Biochemist: The target is a thioredoxin domain-containing protein: MRLSLILIGLMAAFLAPNFFRGDWDSAAVAETTEPESEPRLVAAMFRSSWCSACRIIEPRVDDVREDYETAAIDWVKFDFTLGRRDSLREMAEAEGLLSIYDEAAGSTGFMLLIDRETGQVFEMVTMDYGRTQIREALDRWLHVVERLEAEGV

The starting minibinder is: MELLRRALRYFKRHPASGAKVYPLLLRNQWRNLRELARAGGDPEEVREIARELREARRAFERDLREWRRRQ

This is the structural model for those sequences.
Amino acid sequence: MRLSLILIGLMAAFLAPNFFRGDWDSAAVAETTEPESEPRLVAAMFRSSWCSACRIIEPRVDDVREDYETAAIDWVKFDFTLGRRDSLREMAEAEGLLSIYDEAAGSTGFMLLIDRETGQVFEMVTMDYGRTQIREALDRWLHVVERLEAEGV
Amino acid sequence: MELLRRALRYFKRHPASGAKVYPLLLRNQWRNLRELARAGGDPEEVREIARELREARRAFERDLREWRRRQ
């Protein structure tokens, strides 16, 4: 399948309009070919201030995330402290997570690892995960999505 | 199926939260299976996964009924 080569070409063409700001030609901005940092792996936290499990899992996730600042992970937080607001649903739509959001909205105390391209949930990180288990899960699915992207699937 | 096994263990330890989460994961796995079948996936593999998902659903529903009886 040669769709990967076609997709790469389309991505380059798609980026050209983004460079048509007035200074693009005179000061070429050196960027990677991953311009949006729209990582295929999404780490979506479902939390609220009333959630006792969140008090356990969030510090662990926050500590681990420091090691992944440059990793290709899209970190998304759905905060239901003030209920299921329209702005949260709008964010889910923008992230490509609307189906999962509509099923899970209002539920808290877990982080889902999701493949943005297919909508598959890879893993549910709960308070049973220690920092080591969270790190292992992120590494596992980072490697999986990197391979899928390299193969154009 | 490791996702659903982990989710079932989570439900057993945290029933209120797990009762909301498990059906979400199960529906997600069914959707992924339908996409595999639609894309021309191996029919035998599709049937095996469907069997596993049905078994997982039955296990969850059994545990859910037991938990509800104790409430």
């Amino acid at each position: 399948m040669r769709l990967s080569l076609i997709l790469i070409g389309l991505m380059a063409a798609f980026l050209a309009p983004n460079f048509f700001r007035g200074d693009w030609d005179s000061a070429a901005v050196a960027e990677t070919t991953e311009p949006e940092s729209e990582p295929r792996l999404v780490a979506a936290m479902f939390r609220s201030s009333w959630c006792s499990a969140c008090r356990i899992i969030e510090p662990r996730v926050d500590d681990v995330r420091e090691d992944y600042e440059t990793a290709a992970i899209d970190w998304v937080k759905f905060d239901f402290t003030l209920g299921r607001r329209d702005s949260l649903r709008e964010m889910a739509e923008a992230e490509g997570l609307l189906s999962i959001y509509d099923e899970a909205a209002g539920s808290t105390g877990f982080m889902l690892l999701i493949d943005r391209e297919t909508g598959q949930v890879f893993e549910m990180v709960t308070m049973d995960y220690g920092r080591t288990q969270i790190r292992e899960a992120l590494d596992r699915w980072l490697h999986v999505v990197e391979r899928l992207e390299a193969e154009g699937v | 199926m490791e996702l659903l096994r982990r989710a079932l263990r989570y439900f057993k330890r945290h029933p209120a939260s797990g009762a909301k989460v498990y059906p979400l994961l199960l529906r997600n796995q069914w959707r992924n299976l339908r996409e595999l079948a639609r894309a021309g996936g191996d029919p035998e593999e599709v049937r095996e996964i469907a069997r596993e998902l049905r078994e997982a659903r039955r296990a969850f529903e059994r545990d859910l009924r037991e938990w509800r009886r104790r409430q």

Structural biologist: Every structure and binding outcome here comes from prediction, and nothing is measured.

Biochemist: Should the binder mutation N32A be considered a downgrade from the starting sequence?

Structural biologist: Yes, a large predicted downgrade. N32, on helix 2, rests against target Q120, and with alanine the binder has no reliable placement. Alanine may lack the reach and polarity to meet that glutamine, though so modest a contact hardly explains the size of the loss.

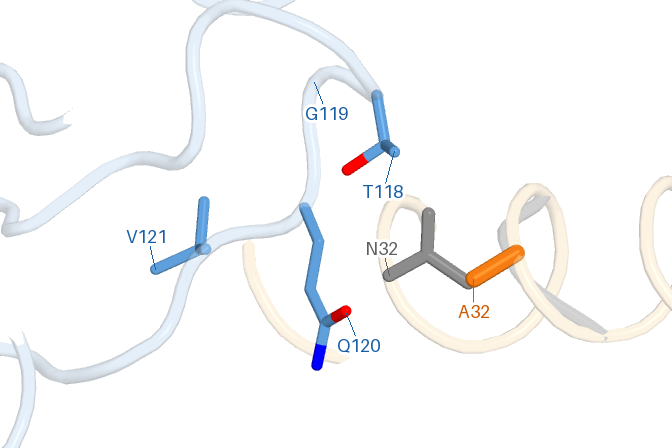
N32A near target Q120, overlaid on the parent's pose, with the old side chain gray, the new one orange and target residues blue. In every panel, a dashed line is a polar contact in that particular model; some don't hold up in repeat predictions, and the text doesn't count them.

Biochemist: Does L3M with L25K give better affinity than the parent sequence, our best design so far?

Structural biologist: No, far poorer predicted affinity. L3 on helix 1 meets target V121 and E123, while L25 on helix 2 covers target V121 and M124. No convincing complex forms with the mutations. Burying lysine's charge in that hydrophobic patch is plausibly costly, but methionine may contribute.

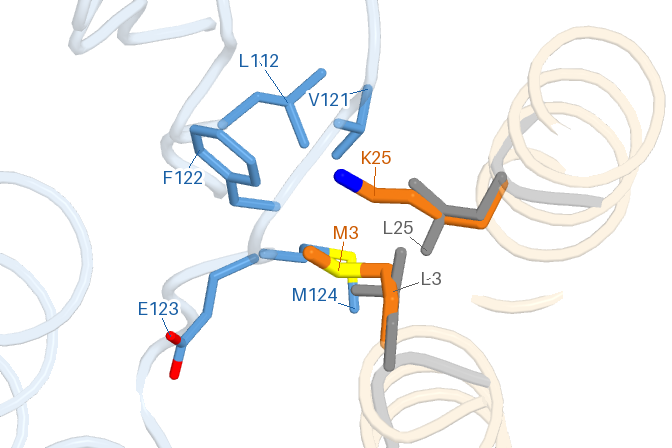
L3M and L25K on the parent's pose, with target V121, E123 and M124.

Biochemist: Does binding survive L24V with N28K intact?

Structural biologist: No, it is predicted to weaken sharply. In the parent sequence, L24 lies against target E103 and A104, and N28 hydrogen-bonds to the backbone of target G119 and V121. The new contacts are uncertain, but valine has less reach, and lysine cannot both donate and accept hydrogen bonds as an amide does.

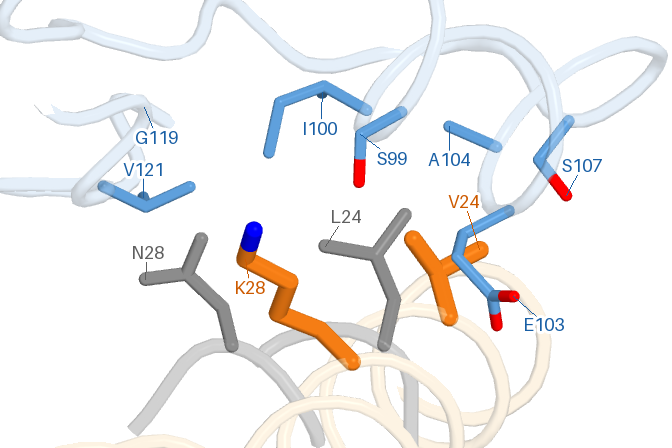
L24V and N28K with target E103, A104, G119 and V121.

Biochemist: Is H14F with I49R a step down?

Structural biologist: Yes, a predicted step down, with no dependable binding geometry. H14, in a binder loop, touches target M127, while I49 on helix 3 has no consistent partner on the target. Phenylalanine could suit methionine, so the contacts leave this unexplained; arginine might disturb the binder's own packing.

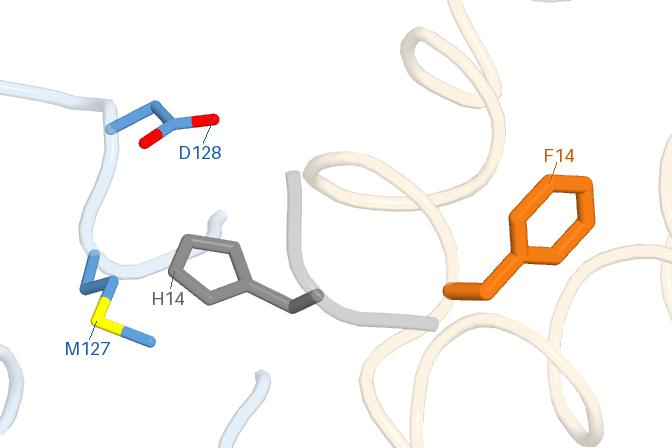
H14F on the parent's pose, with target M127 and D128.

Biochemist: Do N28D and R31K improve affinity?

Structural biologist: No, computed affinity is poorer. Both original helix 2 residues hydrogen-bond to a target loop's backbone, N28 at G119 and V121, and R31 at T118 and G119. This design's placement is unclear. Aspartate cannot donate to backbone carbonyls, and lysine lacks arginine's broad donor group, so either could be responsible.

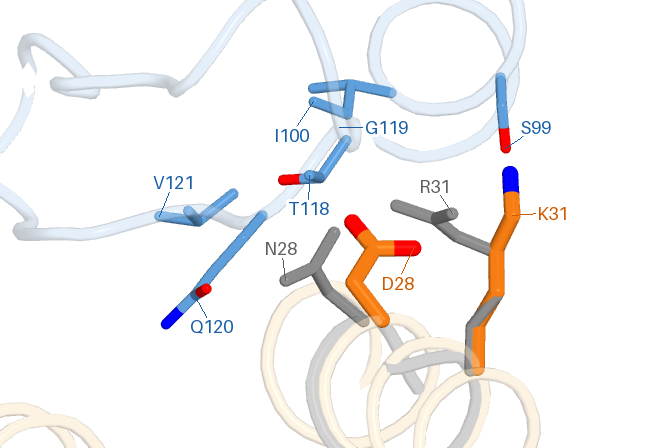
N28D and R31K on the parent's pose, with target T118, G119 and V121.

Biochemist: Does binding hold up under A7I with R31T?

Structural biologist: No, modelled binding falls steeply, and no clear pose emerges. Binder A7 only grazes target M124, and there may be no room for isoleucine. Threonine is probably too short to reach the target backbone as R31 does. The effects cannot be separated.

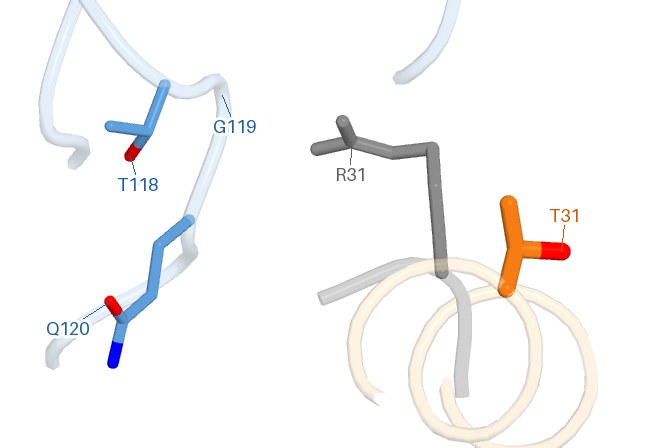
R31T on the parent's pose, with target T118, G119 and Q120.

Biochemist: Would L3K alone count as a downgrade?

Structural biologist: Yes, a severe one in the prediction. Lysine might seem a good partner for target E123, yet the binder finds no settled position. Leucine also covers target V121, so I infer that nonpolar packing matters more here than a possible salt bridge.

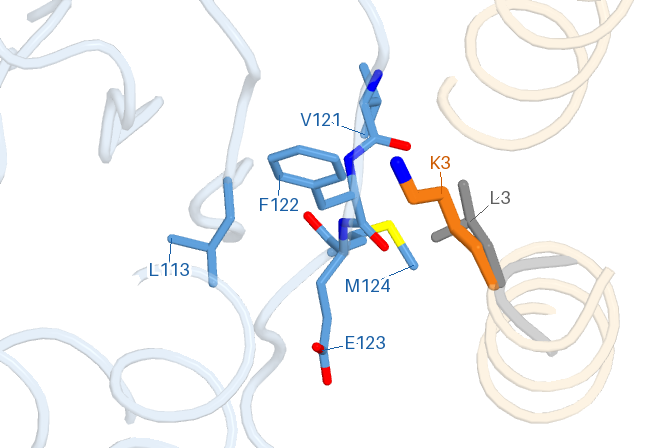
L3K on the parent's pose, with target V121 and E123.

Biochemist: Does Y10H with S17L give better affinity?

Structural biologist: No, far poorer predicted affinity, without a trustworthy pose. Binder Y10, on helix 1, leans on target M124 and T126, and binder S17, on helix 2, brushes target T108. Histidine offers less hydrophobic surface, while leucine may crowd the target loop.

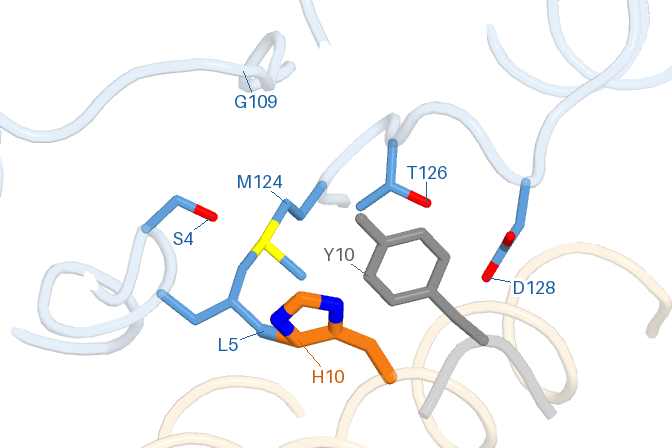
Y10H with target G109, M124, T126 and D128.

Biochemist: Does binding survive R6L with L25K intact?

Structural biologist: No, it is expected to weaken greatly. Binder R6, on helix 1, forms a salt bridge with target E123 but also sits near target R140, so leucine removes both attraction and possible repulsion. The new interface is unresolved. L25K again puts charge where leucine covers target V121 and M124, making it a suspect, though it is not isolated.

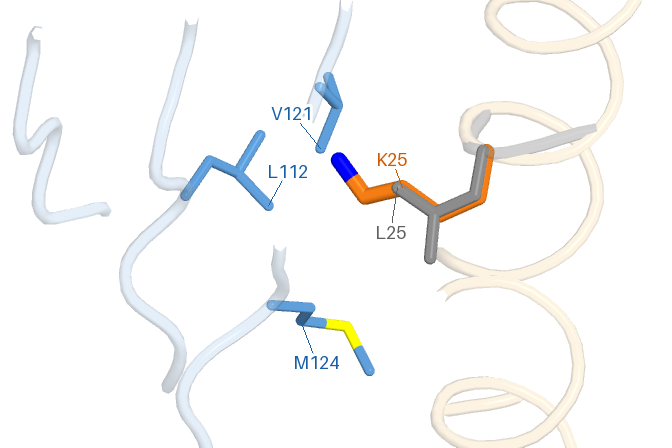
L25K on the parent's pose, with target L112, V121 and M124.

Biochemist: Should A7P be considered a downgrade?

Structural biologist: Yes, a large predicted one, leaving the complex poorly defined. Alanine's light touch on target M124 explains little. Proline lacks a backbone hydrogen-bond donor and probably distorts helix 1.

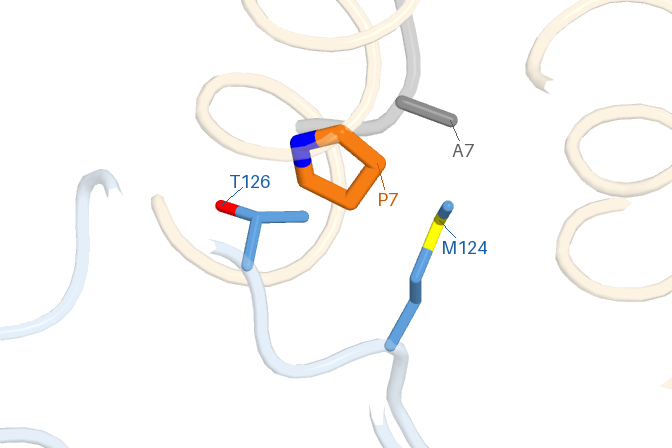
A7P with target M124 and T126.

Biochemist: Does Y10F give better affinity than the parent sequence?

Structural biologist: Yes, far better predicted affinity, and this becomes the parent sequence. The ring keeps target M124 and T126 and adds G109 and F110, suggesting that it nestles in more easily without a hydroxyl to bury. The binder shifts: R9 gains a salt bridge to target D128, R6 meets target Y129, and L3 trades target V121 for M124. Binder H14 and V21 lose their packing against target M127 and M124, respectively.

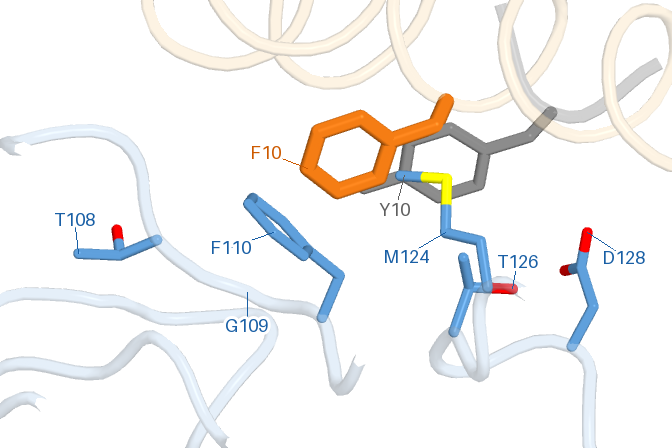
Y10F with target G109, F110, M124 and T126.

Biochemist: With F10 carried forward, does binding withstand S17N and K20L?

Structural biologist: No, predicted binding drops heavily. Binder S17 and K20 both touch target S107 and hydrogen-bond to the target backbone, at T108 and A105 respectively. This design cannot be placed reliably. Asparagine may fit poorly, and leucine forfeits a hydrogen bond even as it removes a like charge near target R84.

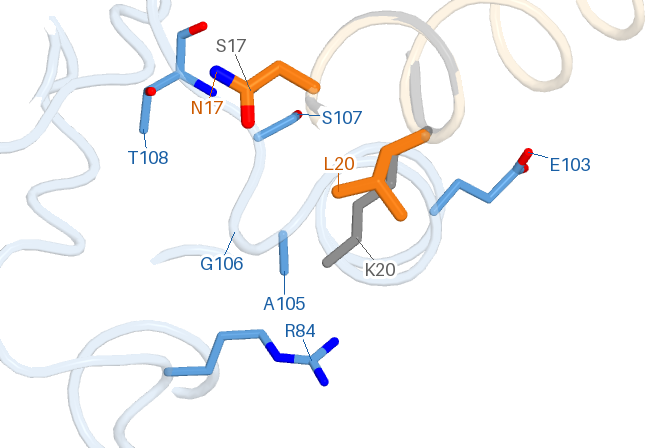
S17N and K20L on the parent's pose, with target R84, A105, S107 and T108.

Biochemist: Is H14I with N32T a downgrade?

Structural biologist: Yes, a major computed downgrade, with an uncertain binding geometry. In the parent sequence, H14 now only skims target A53 and M127, while N32 still meets target Q120. The N32A result makes me suspect the threonine, but isoleucine could also matter.

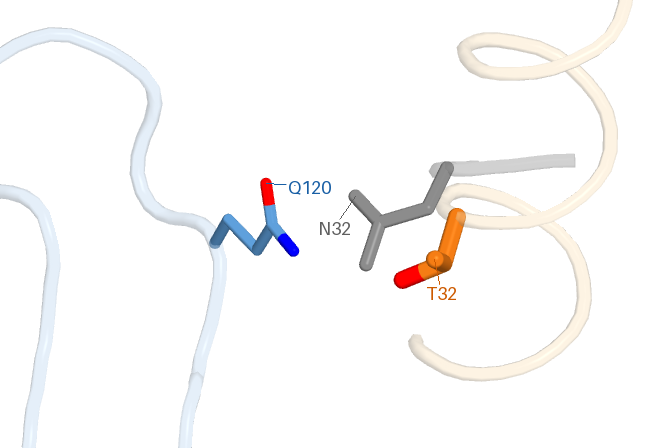
N32T on the parent's pose, with target Q120.

Biochemist: Do F10L and L24K raise affinity?

Structural biologist: No, expected affinity is much lower, and no firm arrangement appears. Leucine probably cannot fill the space F10 occupies against target F110 and M124. The parent's L24 now contacts target I100 and E103; lysine might complement the glutamate but would bring charge beside the isoleucine.

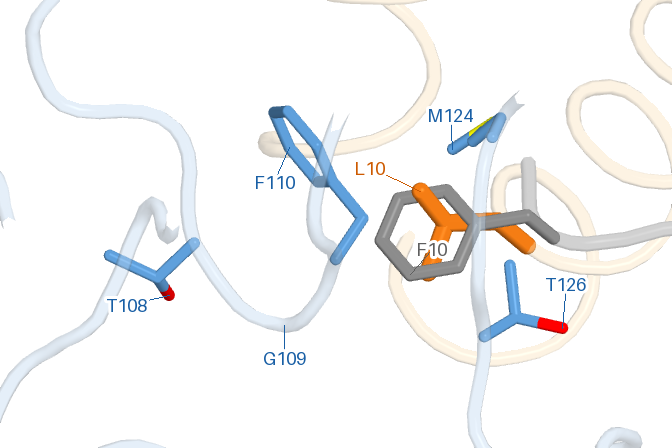
F10L on the parent's pose, with target G109, F110, M124 and T126.

Biochemist: Does binding stay intact with R9E and R31I?

Structural biologist: No, it is predicted to weaken greatly, leaving the pose in doubt. Glutamate would turn R9's salt bridge with target D128 into repulsion, and isoleucine cannot reproduce R31's hydrogen bonds to the backbone of target T118 and G119. Either may contribute.

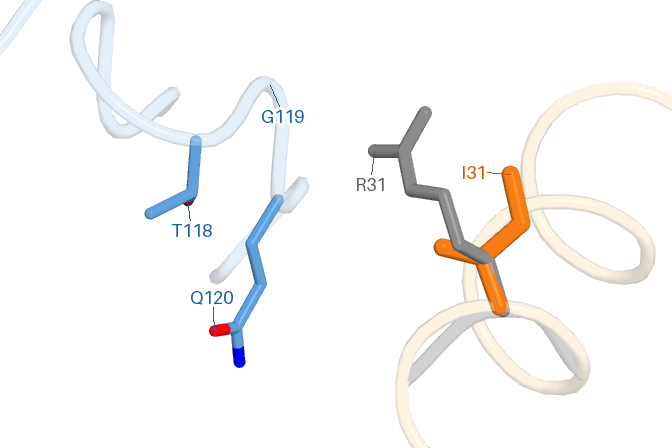
R31I on the parent's pose, with target T118, G119 and Q120.

Biochemist: Should R6F with N28S be called a downgrade?

Structural biologist: Yes, a large modelled downgrade. F6 lies against target D128 and Y129 but lacks arginine's hydrogen bond to Y129. S28 keeps the backbone bond to target V121 and loses that to G119. As the binder shifts, R31 also releases target G119 and K20 leaves target S107. Binder V21 regains target M124, and N32 swaps packing for a hydrogen bond with target Q120, apparently too little compensation.

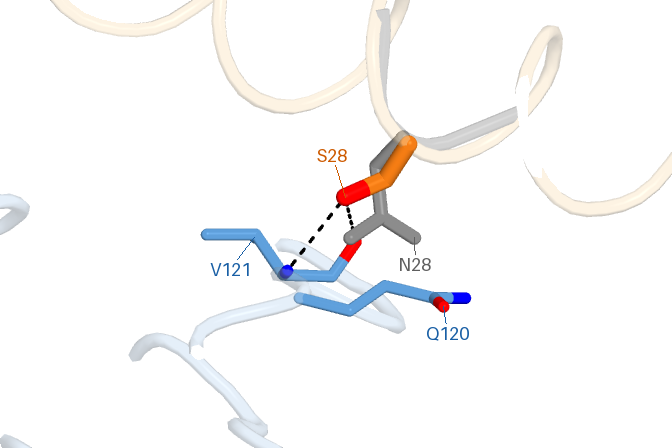
N28S with target Q120 and V121, the parent overlaid on the new pose.

Biochemist: Do L24F and N28Q give better affinity?

Structural biologist: Yes, better predicted affinity, and both are kept. F24 retains target I100 and E103 and reaches V121. Q28 preserves the backbone bonds to target G119 and V121 and adds a hydrogen bond to Q120. The pose moves, bringing binder Q29 against target L5 and N32 against target L5 and G9. R31 loses its backbone bonds, and N32 its packing on target Q120. Greater reach may help at both mutated positions, but neither earns the credit alone.

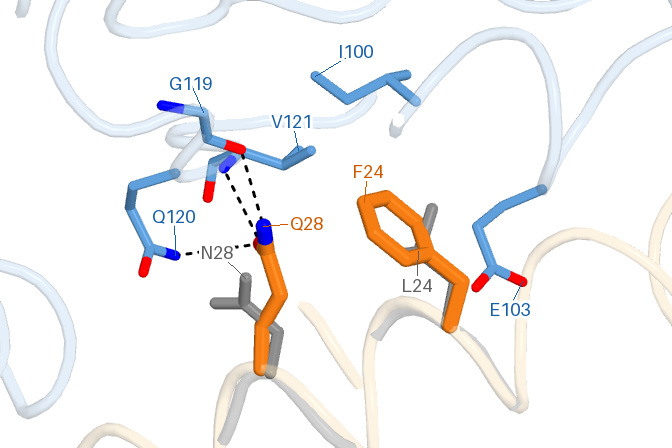
L24F and N28Q with target I100, E103, G119, Q120 and V121, the parent overlaid on the new pose.

Biochemist: Which design ranks best overall?

Structural biologist: The one carrying Y10F, L24F and N28Q, with a confidently modelled interface and far better predicted binding than the start: MELLRRALRFFKRHPASGAKVYPFLLRQQWRNLRELARAGGDPEEVREIARELREARRAFERDLREWRRRQ

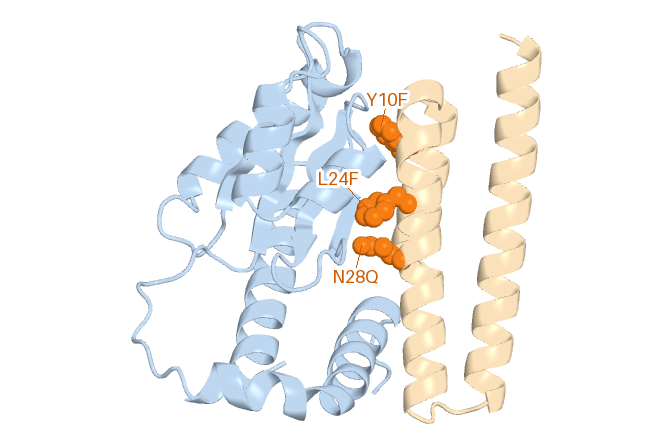
The final complex, with the target pale blue, the binder pale orange, and Y10F, L24F and N28Q as orange spheres.

Biochemist: What does this target want from a binder?

Structural biologist: The predictions favor hydrophobic cover for target F110, V121 and M124, supplied by binder L3, F10, V21, F24 and L25. Phenylalanine at position 10 has the clearest support. Around that patch they favor an amide at 28 for the backbone of target G119 and V121, asparagine at 32 beside target Q120, and the hydrogen bonds of binder R6, S17, K20 and R31. Binder R9 and R13 pair with target D128, and R27 with target E103.

The predictions disfavor lysine at binder position 3, proline at 7 and alanine at 32. Less certainly, because the remaining mutations come in pairs, they argue against charge at 24, 25 or 28, a side chain smaller than phenylalanine at 10, and an acid facing target D128.